# Minibinder design against the bS18 alanine N-acetyltransferase

The binder covers a surface of the betaproteobacterial [ribosomal protein bS18]-alanine N-acetyltransferase that runs from a loop bearing valine and aspartates, across neighbouring strands, to a tryptophan and an adjacent helix. All structures and effects on binding described here come from computation, not experiment.

Target sequence: MSSVPSPIPQFEAAPPPVQKLYFYRMQATDISDVLAIENDVYPFPWTRGNFLDSINSGYETWILRDGSGALNGYFLLMPSVDDAHLLNITVHRDLQGQGIGLLLLDKAKAIAQERKLEAILLEVRPSNTRAEKIYRRYGFSRIGVRKGYYPAPNNQREDALVMKLAL

Starting binder, 80 residues: MTEEEYLRAGFLFFRRAPGRAQRLRRAMSKKARRQLRRLLDAFYEAASKETGLPLHQLHPLFKNDEEFEELFREVYRAQQ

Predicted complex (target, then binder):
Amino acid sequence: MSSVPSPIPQFEAAPPPVQKLYFYRMQATDISDVLAIENDVYPFPWTRGNFLDSINSGYETWILRDGSGALNGYFLLMPSVDDAHLLNITVHRDLQGQGIGLLLLDKAKAIAQERKLEAILLEVRPSNTRAEKIYRRYGFSRIGVRKGYYPAPNNQREDALVMKLAL
Amino acid sequence: MTEEEYLRAGFLFFRRAPGRAQRLRRAMSKKARRQLRRLLDAFYEAASKETGLPLHQLHPLFKNDEEFEELFREVYRAQQ
Repeated sequence: MSSVPSPIPQFEAAPPPVQKLYFYRMQATDISDVLAIENDVYPFPWTRGNFLDSINSGYETWILRDGSGALNGYFLLMPSVDDAHLLNITVHRDLQGQGIGLLLLDKAKAIAQERKLEAILLEVRPSNTRAEKIYRRYGFSRIGVRKGYYPAPNNQREDALVMKLAL
Repeated sequence: MTEEEYLRAGFLFFRRAPGRAQRLRRAMSKKARRQLRRLLDAFYEAASKETGLPLHQLHPLFKNDEEFEELFREVYRAQQ
């Protein structure tokens, strides 16, 4: 007896009309908006200088805004020889869980594929289990560990899991 | 490729000369690209261990060619 249908969209509620989202290259004039999100989301946020250095270094630095101009998220991708390193990918706190992270990953992947790169690599804190699950569902797999890579409270360090998406 | 050729190629990728780096990548053999990737990975690992800093904070510490070159050559020679 099958009395329960498969999971259906009603769990996620009928989506409102989708507002168009627009990708832009990050510019210095965007950094204040980026920092507002960065400082809200992370206990060890990047600095203004870190973002400016990334732009000036020619990394693939991208932001995602809605039609009102509100910043929804951003990422910074560092192309290398045969792969690219996803240095930062962030969604506005209030917009998390709505698929925006997947849009950011899709854009980063498309950039890497256009550049004929073979993989995207990233680091993630083991304590950030939500992000790790998102990356696994997207197709990343764990390939290693960088010991003591991240700062942690009380002058401690946290390892980084290294994950790879084959392209 | 010679040590000097690897150094110059590594510098282009490190300093983000995007048009030049992309063209160089296309001209390199797969074997040379694989070796350059290993060298750059080793460079980033060494730099991160020496400074305790993550990858995105390493670039400003190697602001001039000599600082990049010194560590890159050390890494290259260690792998020979």

At the start, binder F13, R25, R33 and L36 gather around target V81, with both arginines pairing with target D82. Binder E45 pairs with target R146, P54 and L55 lie against target Y149, and H56 meets target W46. Each candidate edits the best binder so far, called the parent.

Candidate 1. With R16Y and R34Y, predicted affinity seems about the same as the parent's. Binder loop position 16 only grazes target S57 as either residue, and position 34 in helix 3 gives up a marginal contact with target D82. Neither arginine appears to contribute much here, and the parent stays.

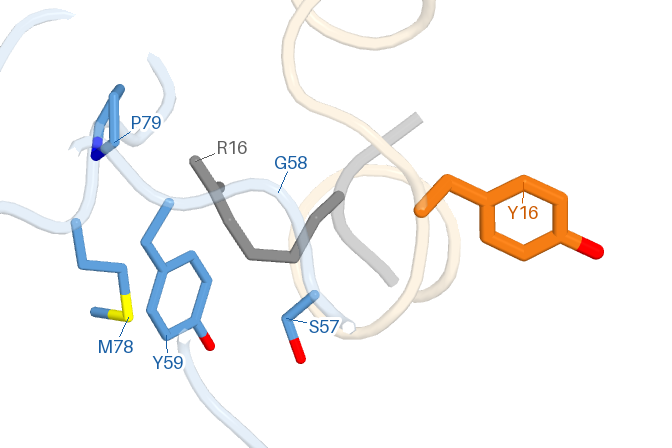
R16Y near target S57, G58 and Y59, with the old side chain gray, the new one orange and target residues blue. Each close-up shows one of several predicted models, with close polar atoms joined by dashes; the text follows the consensus of the predictions, so the two can differ.

Candidate 2. Our model suggests that R37Q enhances recognition of the target. In binder helix 3, the arginine only skims target V81 and D83. Glutamine packs against V81 and hydrogen-bonds to target S80 and the backbone of V81, D82 and D83, while binder R33 gains a salt bridge to target E118. An amide both donates and accepts hydrogen bonds, which likely suits this loop's exposed backbone. R37Q is carried forward.

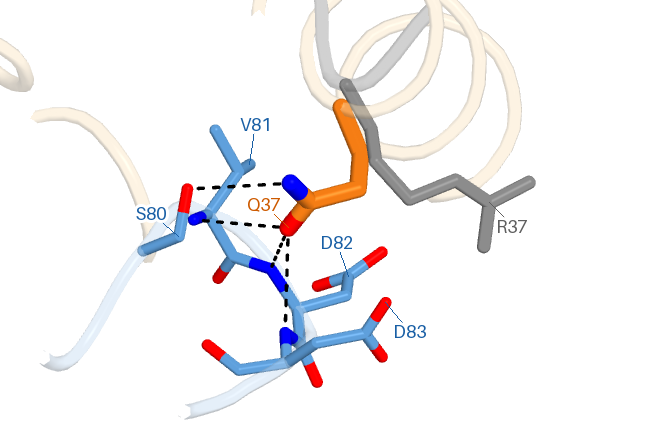
R37Q beside target S80, V81, D82 and D83.

Candidate 3. Should Q37K and H59P be adopted, the target is predicted to be held far more weakly. Lysine trades the glutamine's hydrogen bonds for a salt bridge to target D83, and binder R33 loses target E118. In helix 4, proline removes the histidine's hydrogen bond to target S57 and may distort the helix. Either edit could be responsible, and neither is kept.

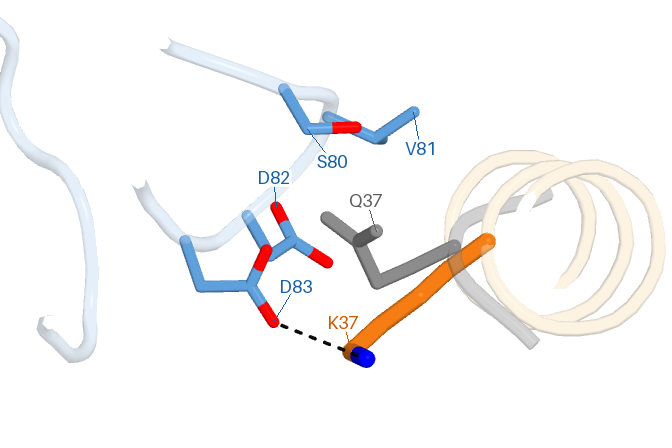
Q37K beside target S80, V81, D82 and D83.

Candidate 4. Here's what R16A and S48P do to this binder: they lower predicted affinity sharply. In this parent, R16 lies against target S57 and Y59, and alanine retains only Y59. The link from binder R33 to target E118 also goes. Proline packs on target Y149 more than serine does, but it sits within helix 3, where disrupting the backbone could outweigh that gain. The parent stays.

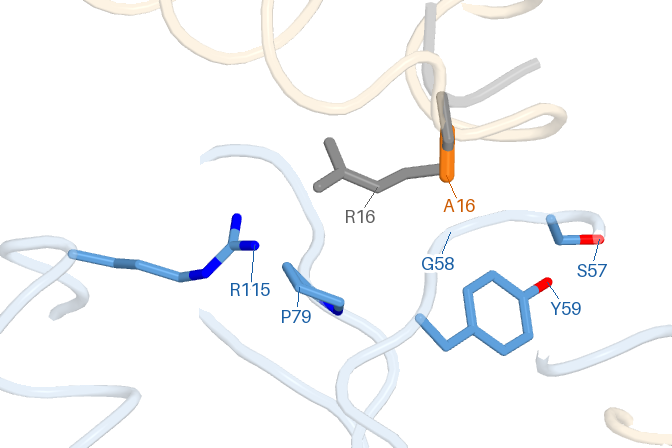
R16A near target S57, G58 and Y59.

Candidate 5. The R16N and A17P variant seems to have higher predicted affinity than the parent. Asparagine replaces the arginine's packing with hydrogen bonds to the backbone of target S57 and G58, though binder F13 slips off target S80. Position 17 has no lasting target contact before or after, but proline may stiffen the binder loop and position the asparagine. Their contributions cannot be separated, and both are carried forward.

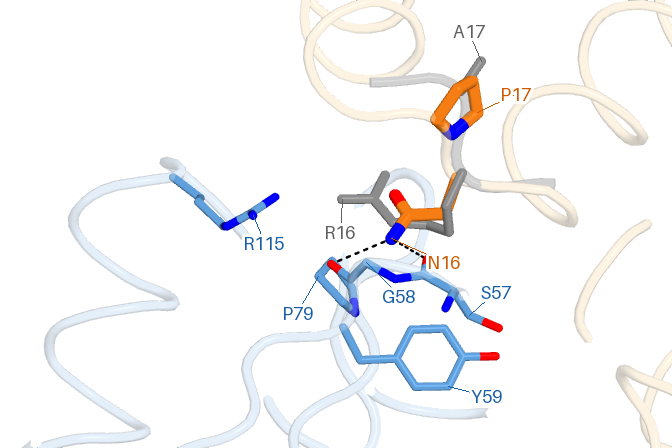
R16N and A17P near target S57, G58 and Y59.

Candidate 6. Our model suggests that N16F and Q37V hinder recognition of the target. Phenylalanine only brushes target S57, and valine keeps just the packing on target V81. Binder Y44 also leaves target M78. Neither new side chain can replace the amides' hydrogen bonds, which probably explains the decline. Both edits are dropped.

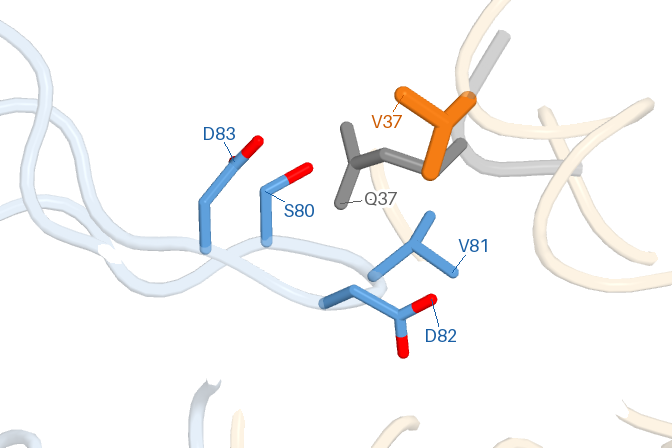
Q37V beside target S80, V81, D82 and D83.

Candidate 7. Should F13L and G52E be adopted, the expected hold on the target is much weaker. Leucine in helix 1 still packs against target V81. Glutamate in the loop after helix 3 loses the glycine's backbone hydrogen bond to target R157 and forms no salt bridge in return. The loop may need glycine's flexibility, although the smaller side chain at 13 could also matter. The parent stays.

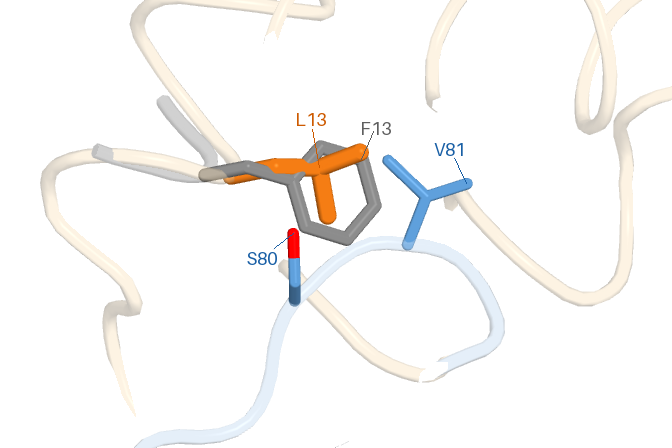
F13L beside target S80 and V81.

Candidate 8. Here's what L40I and Q57L do: they greatly lower predicted affinity. Binder position 40 in helix 3 remains at the fringe of target S80 and V81, and binder position 57 in helix 4 at the fringe of target N50. These contacts do not explain the drop. The effect may be indirect, since binder N16 loses its hydrogen bond to target S57 and Q37 loses target D83. Neither edit is kept.

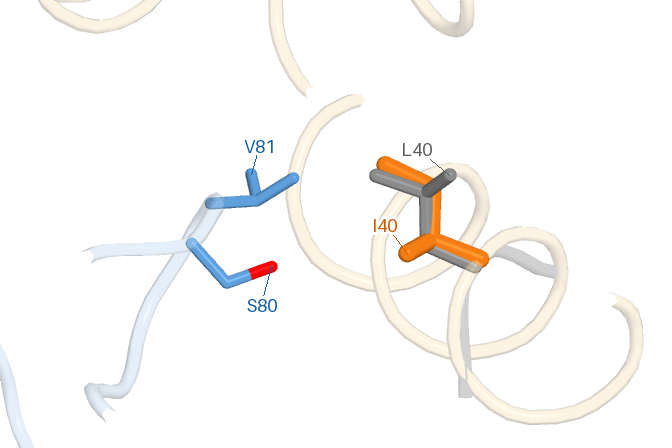
L40I near target S80 and V81.

Candidate 9. With R34Y and L40K, predicted affinity appears far below the parent's, and the model cannot place the binder reliably. Both original helix 3 residues contact the target loop only lightly. Because R34Y is tolerated in candidate 1, suspicion falls on the lysine, which may put a charge where the binder needs hydrophobic packing. The parent stays.

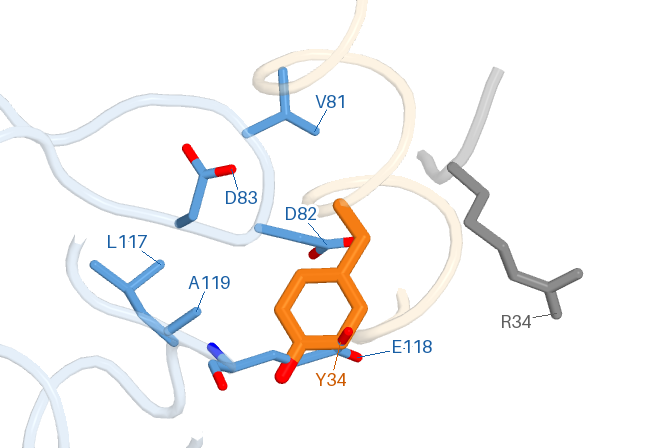
R34Y, laid onto the parent's pose, near target V81, D82 and E118.

Candidate 10. Our model suggests that L36D and D41R severely hinder recognition, leaving no trustworthy binding arrangement. In the parent's helix 3, L36 packs against target V81, and D41 sits close to the like-charged target D83. Arginine could in principle relieve that repulsion, but aspartate at 36 replaces a hydrophobic contact with a charge near an acidic loop. That is the likelier culprit, though unproven, and both edits are dropped.

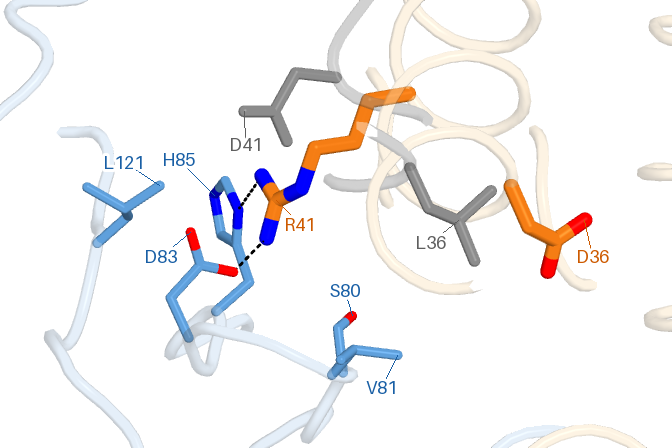
D41R and L36D near target S80, V81 and D83.

Candidate 11. Should Y44W be adopted, the target is predicted to be held more weakly. The helix 3 tyrosine rests on target M78, which tryptophan hardly reaches. Binder L55 shifts from packing on target Y149 to L87, and N16 loses its hydrogen bond to target S57. The larger ring apparently fits poorly and disturbs the wider interface, so tyrosine stays.

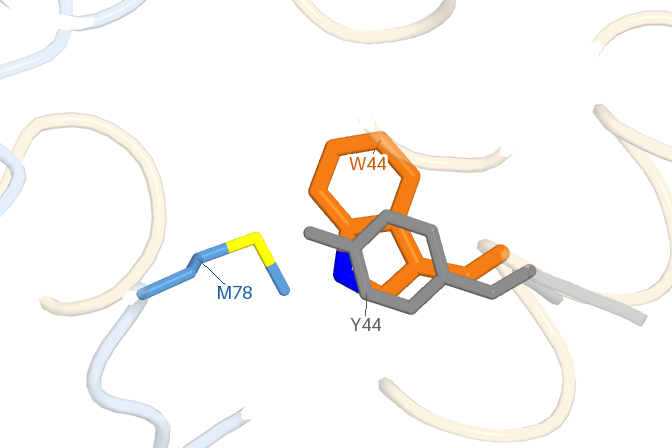
Y44W beside target M78.

Candidate 12. Here's what E45D and S48I do to helix 3: they raise the binder's predicted affinity. Aspartate preserves the salt bridge to target R146. Where serine only grazes target Y149, isoleucine packs against both Y149 and R146, plausibly covering their ring and aliphatic stem. Binder L55 moves its packing from Y149 to target M78 and L87, and G52 loses its hydrogen bond to target R157. The added packing may drive the gain, but neither edit is tested alone. Both are carried forward.

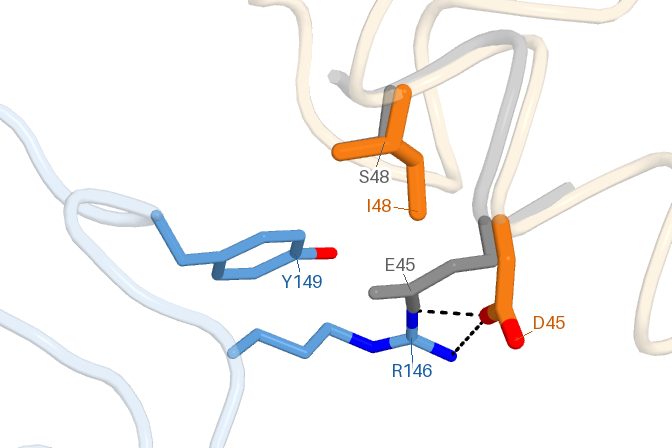
S48I and E45D beside target R146 and Y149.

Candidate 13. The I48F and P54Y variant seems to have lower predicted affinity than the parent. Phenylalanine keeps target Y149 but loses R146. Tyrosine at loop position 54 still packs on Y149 and adds a hydrogen bond to its backbone, while binder L55 loses its own bond there. The bulkier rings, or the loss of proline's rigidity, may unsettle this patch. The parent stays.

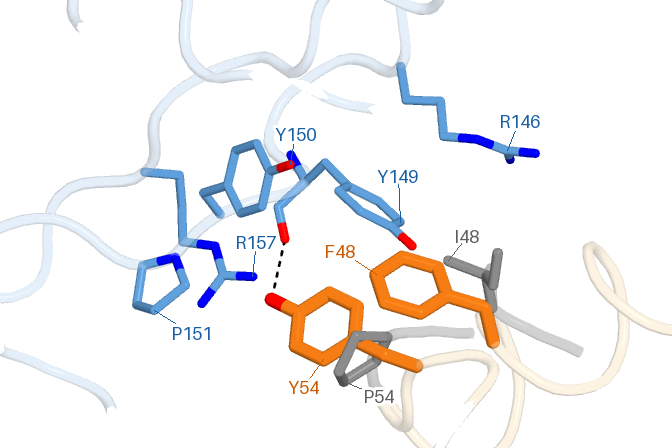
P54Y and I48F near target R146, Y149 and Y150.

Candidate 14. Our model suggests that G52A and P60S strongly hinder recognition, and it finds no dependable pose. In the parent, G52 only grazes target R157, and P60 in helix 4 only grazes target D53. Such light contacts cannot explain the loss, so these residues may instead shape the binder's backbone. Neither edit is kept.

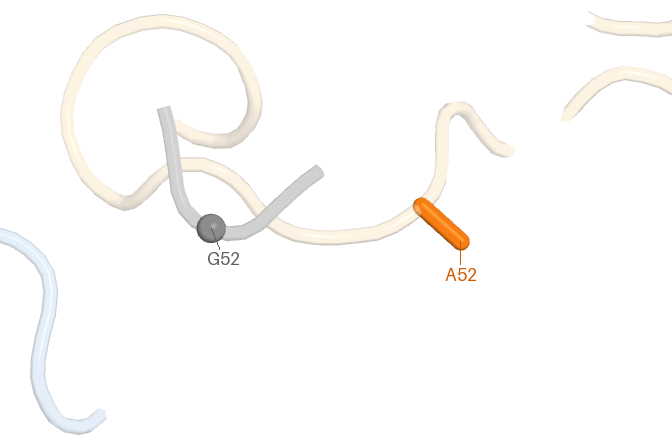
G52A, laid onto the parent's pose, with no target residue close enough to draw.

Candidate 15. Should R33Q be adopted, the modelled hold on the target is far weaker. Glutamine in helix 3 still packs against target V81 but loses the arginine's packing and salt bridge with target D82. Binder N16 loses its hydrogen bonds, and Q37 loses its bond to target D83. A new salt bridge from binder K30 to target E118 does not compensate, suggesting that R33's charge and reach help anchor the binder. Arginine stays.

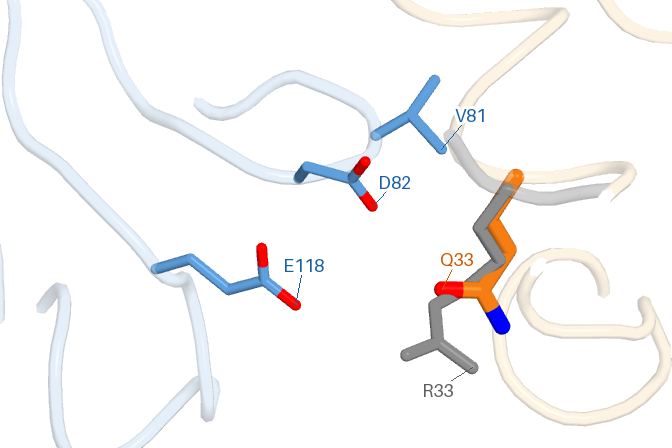
R33Q near target V81, D82 and E118.

The best design is candidate 12, which carries R16N, A17P, R37Q, E45D and S48I. It has a confidently modelled interface and is predicted to bind far better than the starting binder.

Final sequence: MTEEEYLRAGFLFFRNPPGRAQRLRRAMSKKARRQLQRLLDAFYDAAIKETGLPLHQLHPLFKNDEEFEELFREVYRAQQ

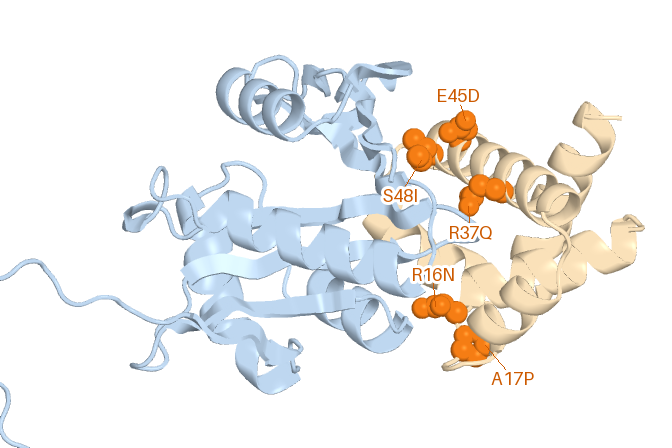
The final complex, with the target pale blue, the binder pale orange and side chains that differ from the start as orange spheres.

The predictions favor a binder that grips the target's S80–D83 loop with glutamine at 37 for the backbone, arginines at 25 and 33 for D82, and hydrophobic F13 and L36 around V81. The clearest evidence is for Q37 and R33, along with tyrosine over tryptophan at 44, against target M78. Paired edits support asparagine at 16 with proline at 17 for the backbone of target S57 and G58, and aspartate at 45 with isoleucine at 48 for target R146 and Y149. Binder P54, L55, H56 and H59 complete the interface across target Y149, H85, W46 and S57.

The predictions also favor retaining L40 and G52 despite their light contacts, although these are only ever changed in paired edits. With the same caveat, they argue against charges at 36 or 40, new prolines inside helices, and aromatic rings at 48 and 54.